Q: What is the target?

A: It is glucosamine 6-phosphate N-acetyltransferase from land plants, an enzyme of amino sugar metabolism. The binder is a helical minibinder of 66 residues.

Q: The target sequence is MAEATVRIADSDIGGDNQKFKIRRLEISDKGKGFIDLLGQLTVTGSVTDEEFNQRFDEISSYGDDHVICVIEEESSGRIAATGSVMIEKKFIRNCGKTGHIEDVVVDSRFRGKQLGKKVVEFLMDHCRSMGCYKVLLDSSVENKAFYEKCGLIHKGIQMSKYFD

The starting binder is MIEEYLKRLREIKEDPNVPTMMYDVARDYEEEYEEPKKNGIDEETFKEQVDKFYSYYLQWLAERNR

Here is the predicted structure of the unmutated complex.
């Protein structure tokens, strides 16, 4: 089943009169501050409309195996939080699947409203609906408590090599 | 004793450079403790969780000062 736009009740997120909705990324979201939000996470560089549209189409071609969700603040139309998940198909666990969460960021102007938790829960629910036997991610030390409150546990360390 | 843990949460929230998700965790712990509908908060579990969280904050501070 495709995941449609879901409104998030005021009592769950934000304060009185402030409304958020959680949904999949849409091509118009470049104009709603999506790239600037990612810039709070890491280096994004300059992304043209043409580059955004091409990458959006590439990601969309994977359907439910690659989902980017966003939280939109309804009064401003700005993207306040985002996260992504990729589903890896494996032979282990009787041809099992795992979800890999990446790029979770909450706009600092919307802090304190548990938007990051809602993003992670949306992505984990997606993985469960897809039949994944686990979901995993790599966390910095400063975000470790956040993911622990989302129900994840520490299992190992990240190893990386940059080619730049 | 619990006041010491609440003070640590406030210290994190009041850090002008605190990462957004760390702020959110501190706010979440405060709300868990102060929520009027909660009864029977396990103080030892709360203290253990806040101690662990605070250790992550101290580690983050140490890395930023180097």
């Amino acid at each position: 089943m495709a995941e449609a736009t879901v409104r998030i009740a005021d009592s769950d997120i934000g304060g009185d009169n402030q409304k958020f909705k959680i949904r999949r990324l849409e091509i118009s979201d470049k104009g709603k501050g999506f790239i600037d939000l990612l810039g709070q996470l890491t280096v994004t560089g300059s992304v043209t409309d043409e580059e955004f549209n091409q990458r959006f189409d590439e990601i969309s071609s994977y359907g439910d195996d690659h989902v980017i969700c966003v939280i939109e603040e309804e009064s401003s139309g700005r993207i306040a939080a985002t996260g992504s998940v990729m589903i890896e198909k494996k032979f282990i666990r009787n041809c099992g699947k795992t979800g890999h969460i990446e790029d979770v960021v909450v706009d600092s102007r919307f802090r304190g409203k548990q938007l990051g938790k809602k993003v992670v829960e949306f992505l984990m629910d997606h993985c469960r609906s897809m039949g994944c036997y686990k979901v995993l991610l790599d966390s910095s030390v400063e975000n470790k408590a956040f993911y622990e409150k989302c129900g994840l546990i520490h299992k190992g360390i990240q190893m990386s090599k940059y080619f730049d | 004793m619990i006041e010491e843990y609440l003070k640590r949460l406030r210290e994190i929230k009041e850090d002008p450079n605190v990462p957004t998700m760390m702020y959110d965790v501190a706010r979440d712990y405060e709300e868990e403790y102060e929520e009027p509908k909660k009864n029977g908060i396990d103080e030892e579990t709360f203290k253990e969780q806040v101690d662990k969280f605070y250790s992550y904050y101290l580690q983050w501070l140490a890395e930023r000062n180097r």

Where do they meet?

A: The site spans the target's loop residues from V104 to Q114 and its helical stretch from V141 to K149, met mainly by the binder's second and third helices. Every residue numbered above 100 is the target's; the others are the binder's. All structures and binding effects here are computed, and none has been checked by experiment.

Q: The first round tries D24S/Y29F/Y56A. What happens?

A: It is predicted to bind far worse. In the starting design, D24 hydrogen-bonds to G112's backbone, Y29 touches K149, and Y56 lies against K144 and A145 while hydrogen-bonding to E148. The variant has no reliable placement, so the loss cannot be traced to one edit.

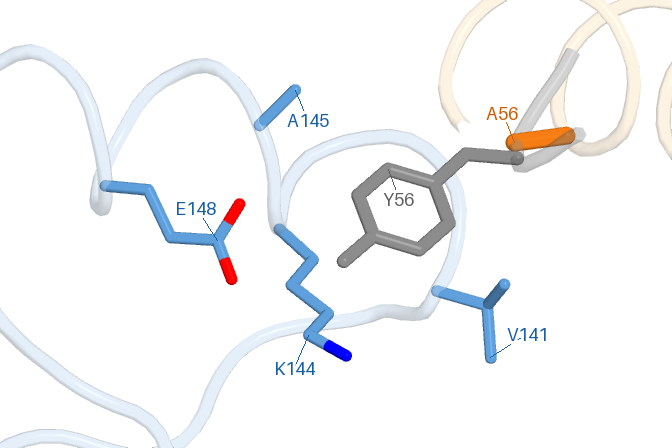
Y56A near target V141, K144, A145 and E148, with the old side chain gray, the new one orange and the target blue. The close-ups each come from a single predicted structure, whose polar contacts are dashed; only those that persist from model to model count as bonds in the text.

Q: What about Y23Q/Y56M?

A: Predicted affinity is far lower, again with no trustworthy pose. Y23 normally rests on R111 and G112. Both edits replace a broad ring with a flexible chain, which may cover the surface less well.

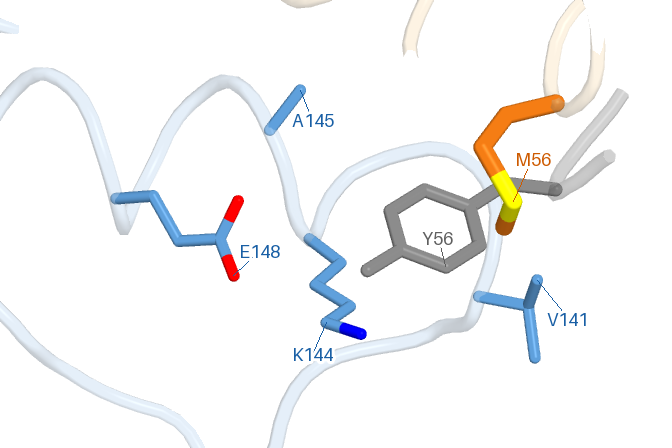
Y56M near target V141, K144, A145 and E148.

Q: And P19S/T20V?

A: Predicted affinity is about the same. In the loop before the second helix, S19 adds hydrogen bonds to E142 and N143, where proline only touched E142. V20 keeps V106 and R111 and reaches S108. These extra contacts bring no evident gain, so the starting design remains the parent sequence.

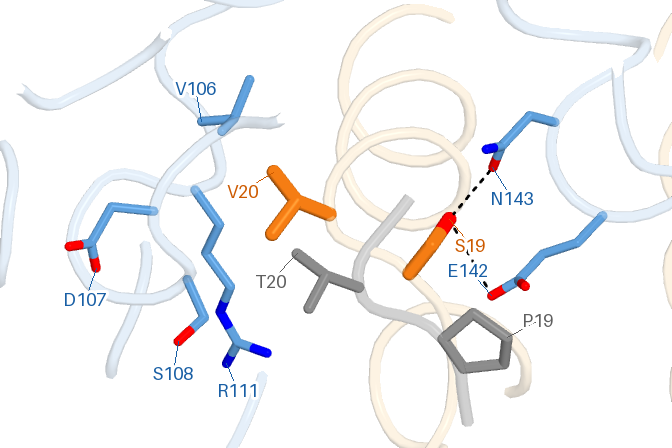
P19S/T20V near target V106, S108, R111, E142 and N143.

Q: How does D24T/V25Q/F53L fare?

A: It is predicted to bind much worse, and its position on the target is uncertain. In the parent sequence, V25 sits against A145, F146 and K149, and F53 also meets A145. A polar glutamine may suit that greasy patch poorly, but losing the aspartate or the ring could matter too.

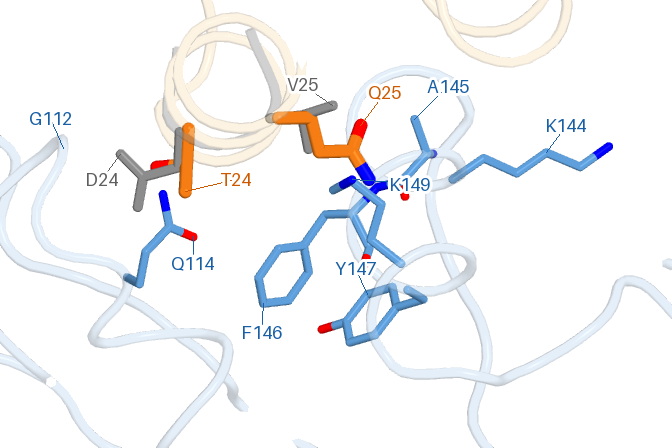
D24T/V25Q, laid onto the earlier design's pose, near target G112, Q114, A145, F146 and K149.

Q: What does M21L/P36V do?

A: Predicted affinity is higher, and this becomes the parent sequence. L21 keeps methionine's contacts with N143 and F146 and trades V104 for V106. Position 36 has no lasting target contact either way, though removing proline may steady the second helix. Better leucine packing and a firmer helix are both plausible causes.

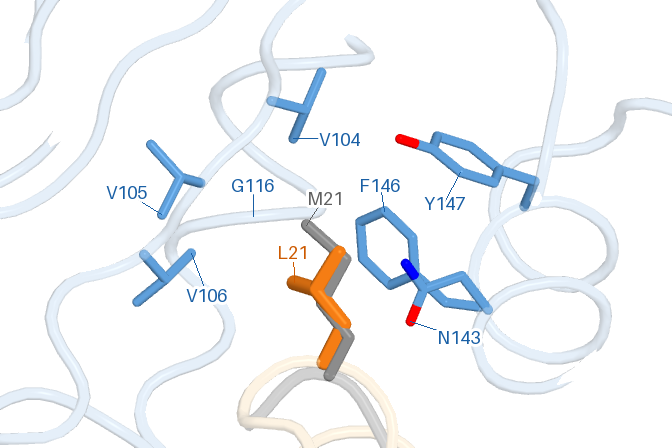
M21L near target V104, V106, N143 and F146.

Q: Then T20V/R27L?

A: This pair is predicted to bind better and is carried forward. V20 again adds S108 to its contacts with V106 and R111. L27 settles against G112, which arginine only grazed. Nonpolar side chains may suit this loop surface, although T20V gave no gain earlier alongside P19S.

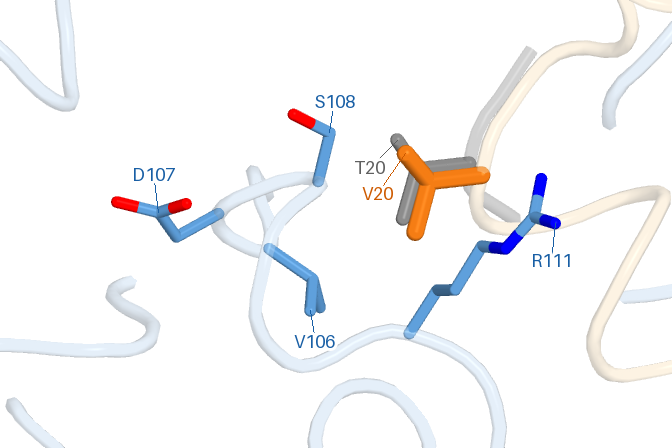
T20V near target V106, S108 and R111.

Q: What comes of R10Q/P19S/W60A?

A: Predicted affinity is higher, making this the parent sequence. Position 10 stays clear of the target, and S19 hydrogen-bonds to E142 and N143. A60 still touches E142, and R64 gains a salt bridge to it, perhaps given room by the missing tryptophan. E32 loses its bridge to K149. Since P19S previously appeared without benefit, its share is unclear.

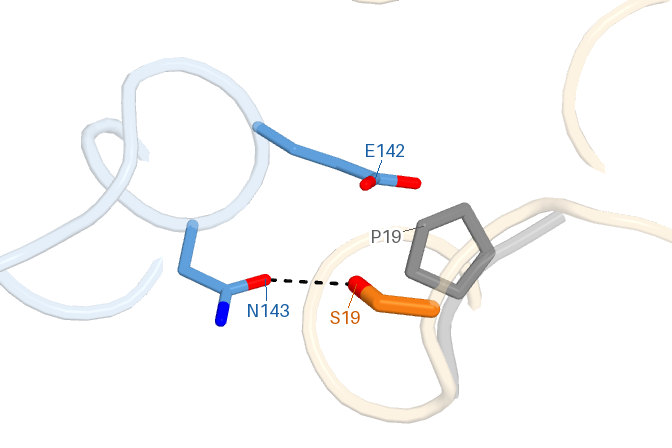
P19S near target E142 and N143.

Q: And V25P/R64N?

A: The variant is predicted to bind worse. P25 keeps F146 and K149 but loses A145, and N64 gives up the bridge to E142. Nearby, D24's backbone hydrogen bond to Q114 disappears. Proline lacks a backbone NH and may distort this part of the second helix.

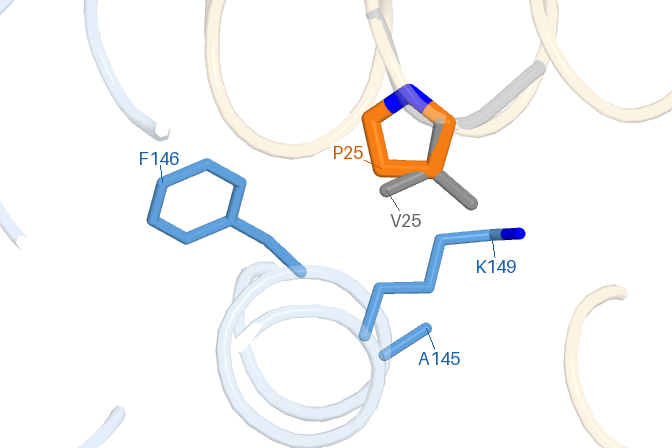
V25P near target A145, F146 and K149.

Q: How about N17K/K52R?

A: Predicted affinity is essentially unchanged, so the parent sequence stays. Position 17 only brushes E142 before and after, and arginine preserves lysine's salt bridge with E148. R64's bridge disappears at no apparent cost, which suggests proline was the larger problem in the previous round.

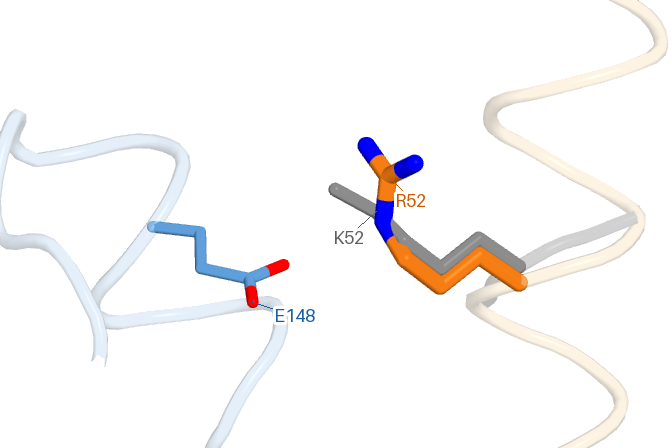
K52R near target E148.

Q: What follows from E30A/Q59E/R66Q?

A: It is predicted to bind about as well, and is not kept. Positions 30 and 66 have no stable hold on the target, and E59 touches V141 as the similarly shaped glutamine did. R64's bridge is again absent.

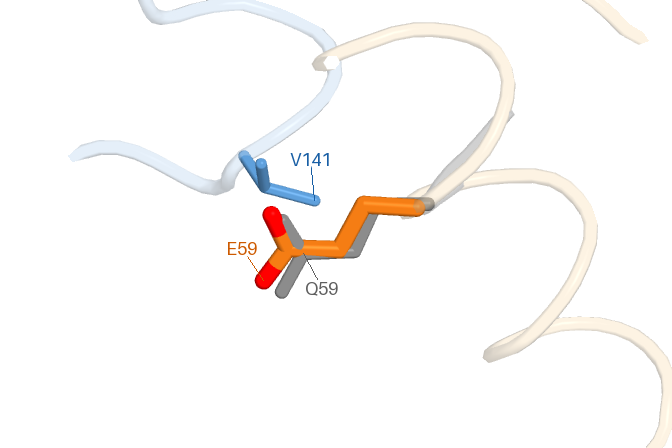
Q59E near target V141.

Q: And K7A/K52R?

A: Predicted affinity hardly moves, and the parent sequence stands. Position 7, in the first helix, makes no regular target contact. This time R52 only skims E148 and R64's bridge is also gone, so neither charge pair seems essential.

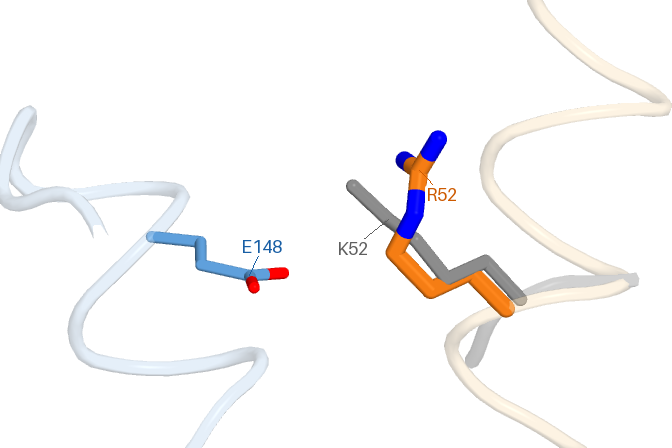
K52R near target E148.

Q: What happens with D24E/V25L/Y56F?

A: Predicted affinity is much lower. E24 still bonds to G112's backbone but loses aspartate's hydrogen bonds with Q114. The larger L25 keeps valine's partners. F56 retains K144 and A145 but loses V141 and E148, with no hydroxyl left to bond to the latter. Even conservative edits seem to upset the fit here, though their separate effects are unknown.

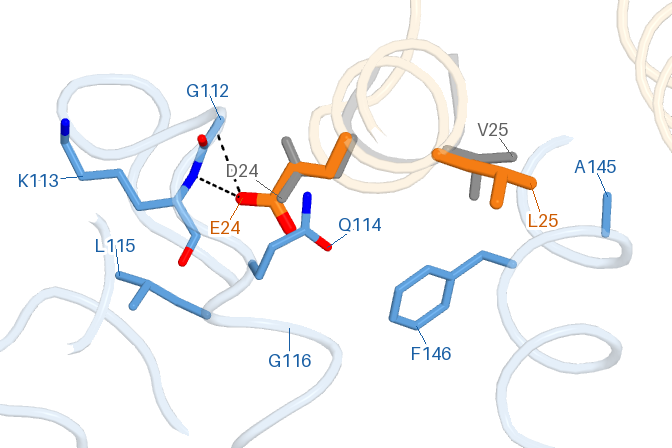
D24E/V25L near target G112, Q114, A145 and F146.

Q: And L21Y/Y23E/E63W?

A: This is predicted to bind far worse. Y21 keeps N143 and F146 and adds hydrogen bonds to the backbone of V104 and V106. E23 forms a salt bridge with R111 but leaves G112, while W63 loses glutamate's faint touch on V141. Packing also slips at V20, D24 and Y56, so the new polar contacts may come at the expense of overall fit.

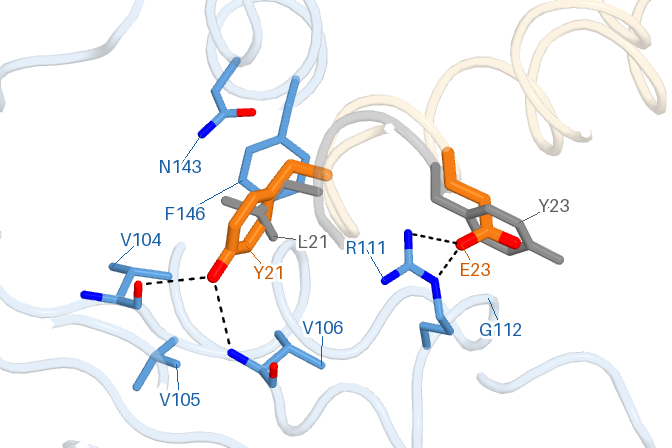
L21Y/Y23E near target V104, V106, R111, G112 and F146.

Q: What about F53Y/Y56P?

A: Predicted affinity is far lower. Y53 still meets A145, but P56 only grazes V141 and E142, giving up tyrosine's broad packing and its bond to E148. Proline probably disturbs the third helix as well.

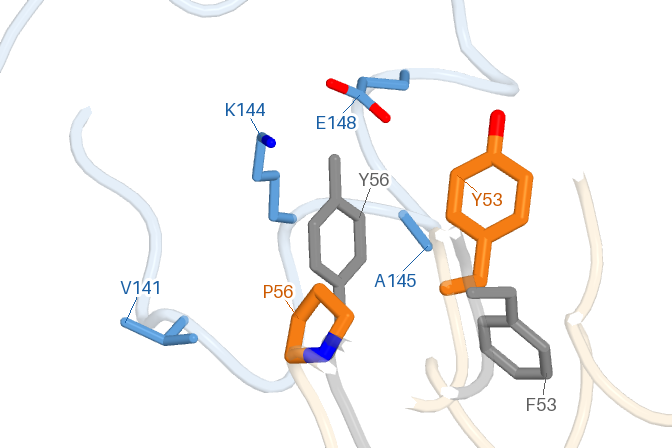
F53Y/Y56P near target V141, K144, A145 and E148.

Q: How does D42G/T45E/Q59E compare?

A: It is predicted to bind much like the parent sequence, which is retained. Positions 42 and 45 lie outside the interface, and E59 again preserves the V141 contact.

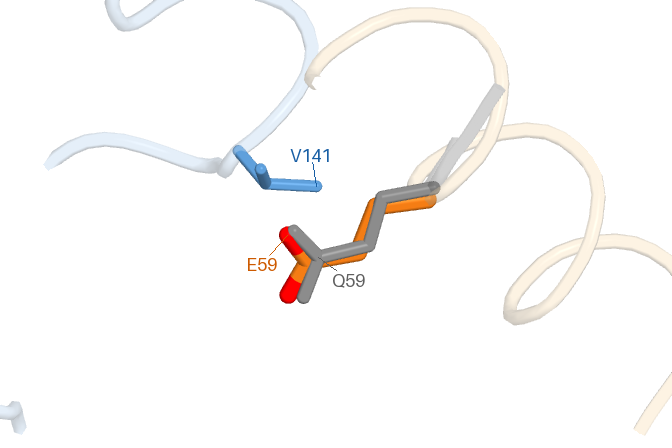
Q59E near target V141.

Q: And E4A/K52R?

A: Predicted affinity stays level, so these edits are dropped. Position 4 is away from the site, and R52 pairs with E148 just as lysine does.

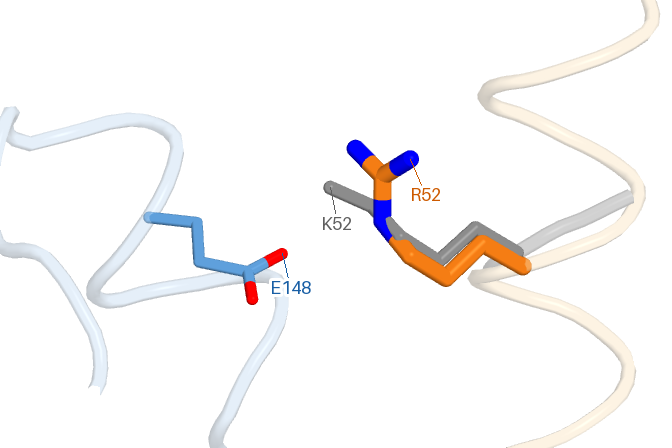
K52R near target E148.

Q: What does V18N/M22K/D24T give?

A: It is predicted to bind much worse, with no dependable pose. In the parent sequence, V18 lightly touches E142 and M22 rests against it. Threonine may be too short and branched to copy D24's bonds to the G112 and Q114 backbone, but the other edits could contribute.

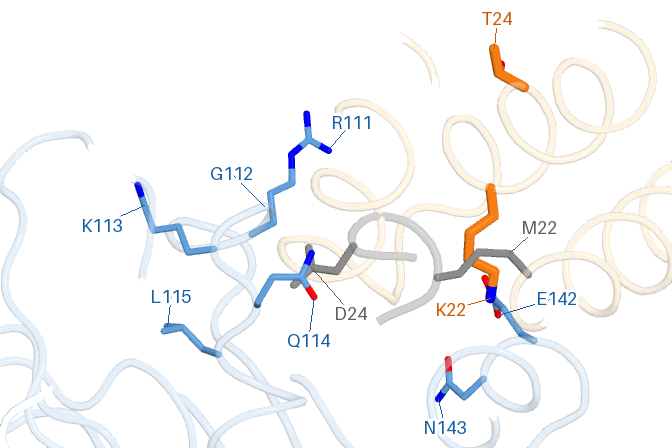
M22K/D24T, laid onto the earlier design's pose, near target G112, Q114 and E142.

Q: Which design is best overall?

A: The one carrying R10Q/P19S/T20V/M21L/R27L/P36V/W60A. It is predicted to bind far better than the start, with a confidently modeled interface.

Its sequence is MIEEYLKRLQEIKEDPNVSVLMYDVALDYEEEYEEVKKNGIDEETFKEQVDKFYSYYLQALAERNR

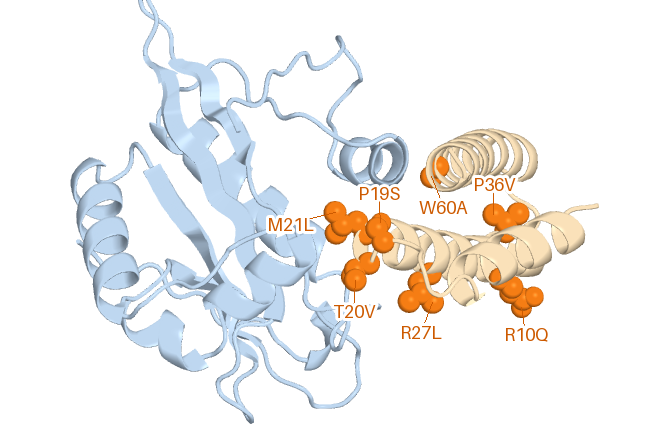
The final complex, with the target pale blue, the binder pale orange and side chains that differ from the start as orange spheres.

Q: So what does this target want from a binder?

A: The predictions favor aspartate at 24, bonding to the backbone of G112 and Q114; compact valine at 25, against A145 and F146; and tyrosine at 56, covering the target helix and bonding to E148. Every variant changing one of these has lower predicted affinity, though always alongside other edits. The same holds for the rings of Y23, over R111 and G112, and F53, on A145.

Around that core, the favored design has medium-sized nonpolar side chains at 20, 21 and 27, with serine at 19 and small alanine at 60 beside E142. Position 52 accepts lysine or arginine, and 59 glutamine or glutamate. The predictions argue against proline in the contacting helical stretches, and against trading close packing for extra hydrogen bonds or salt bridges.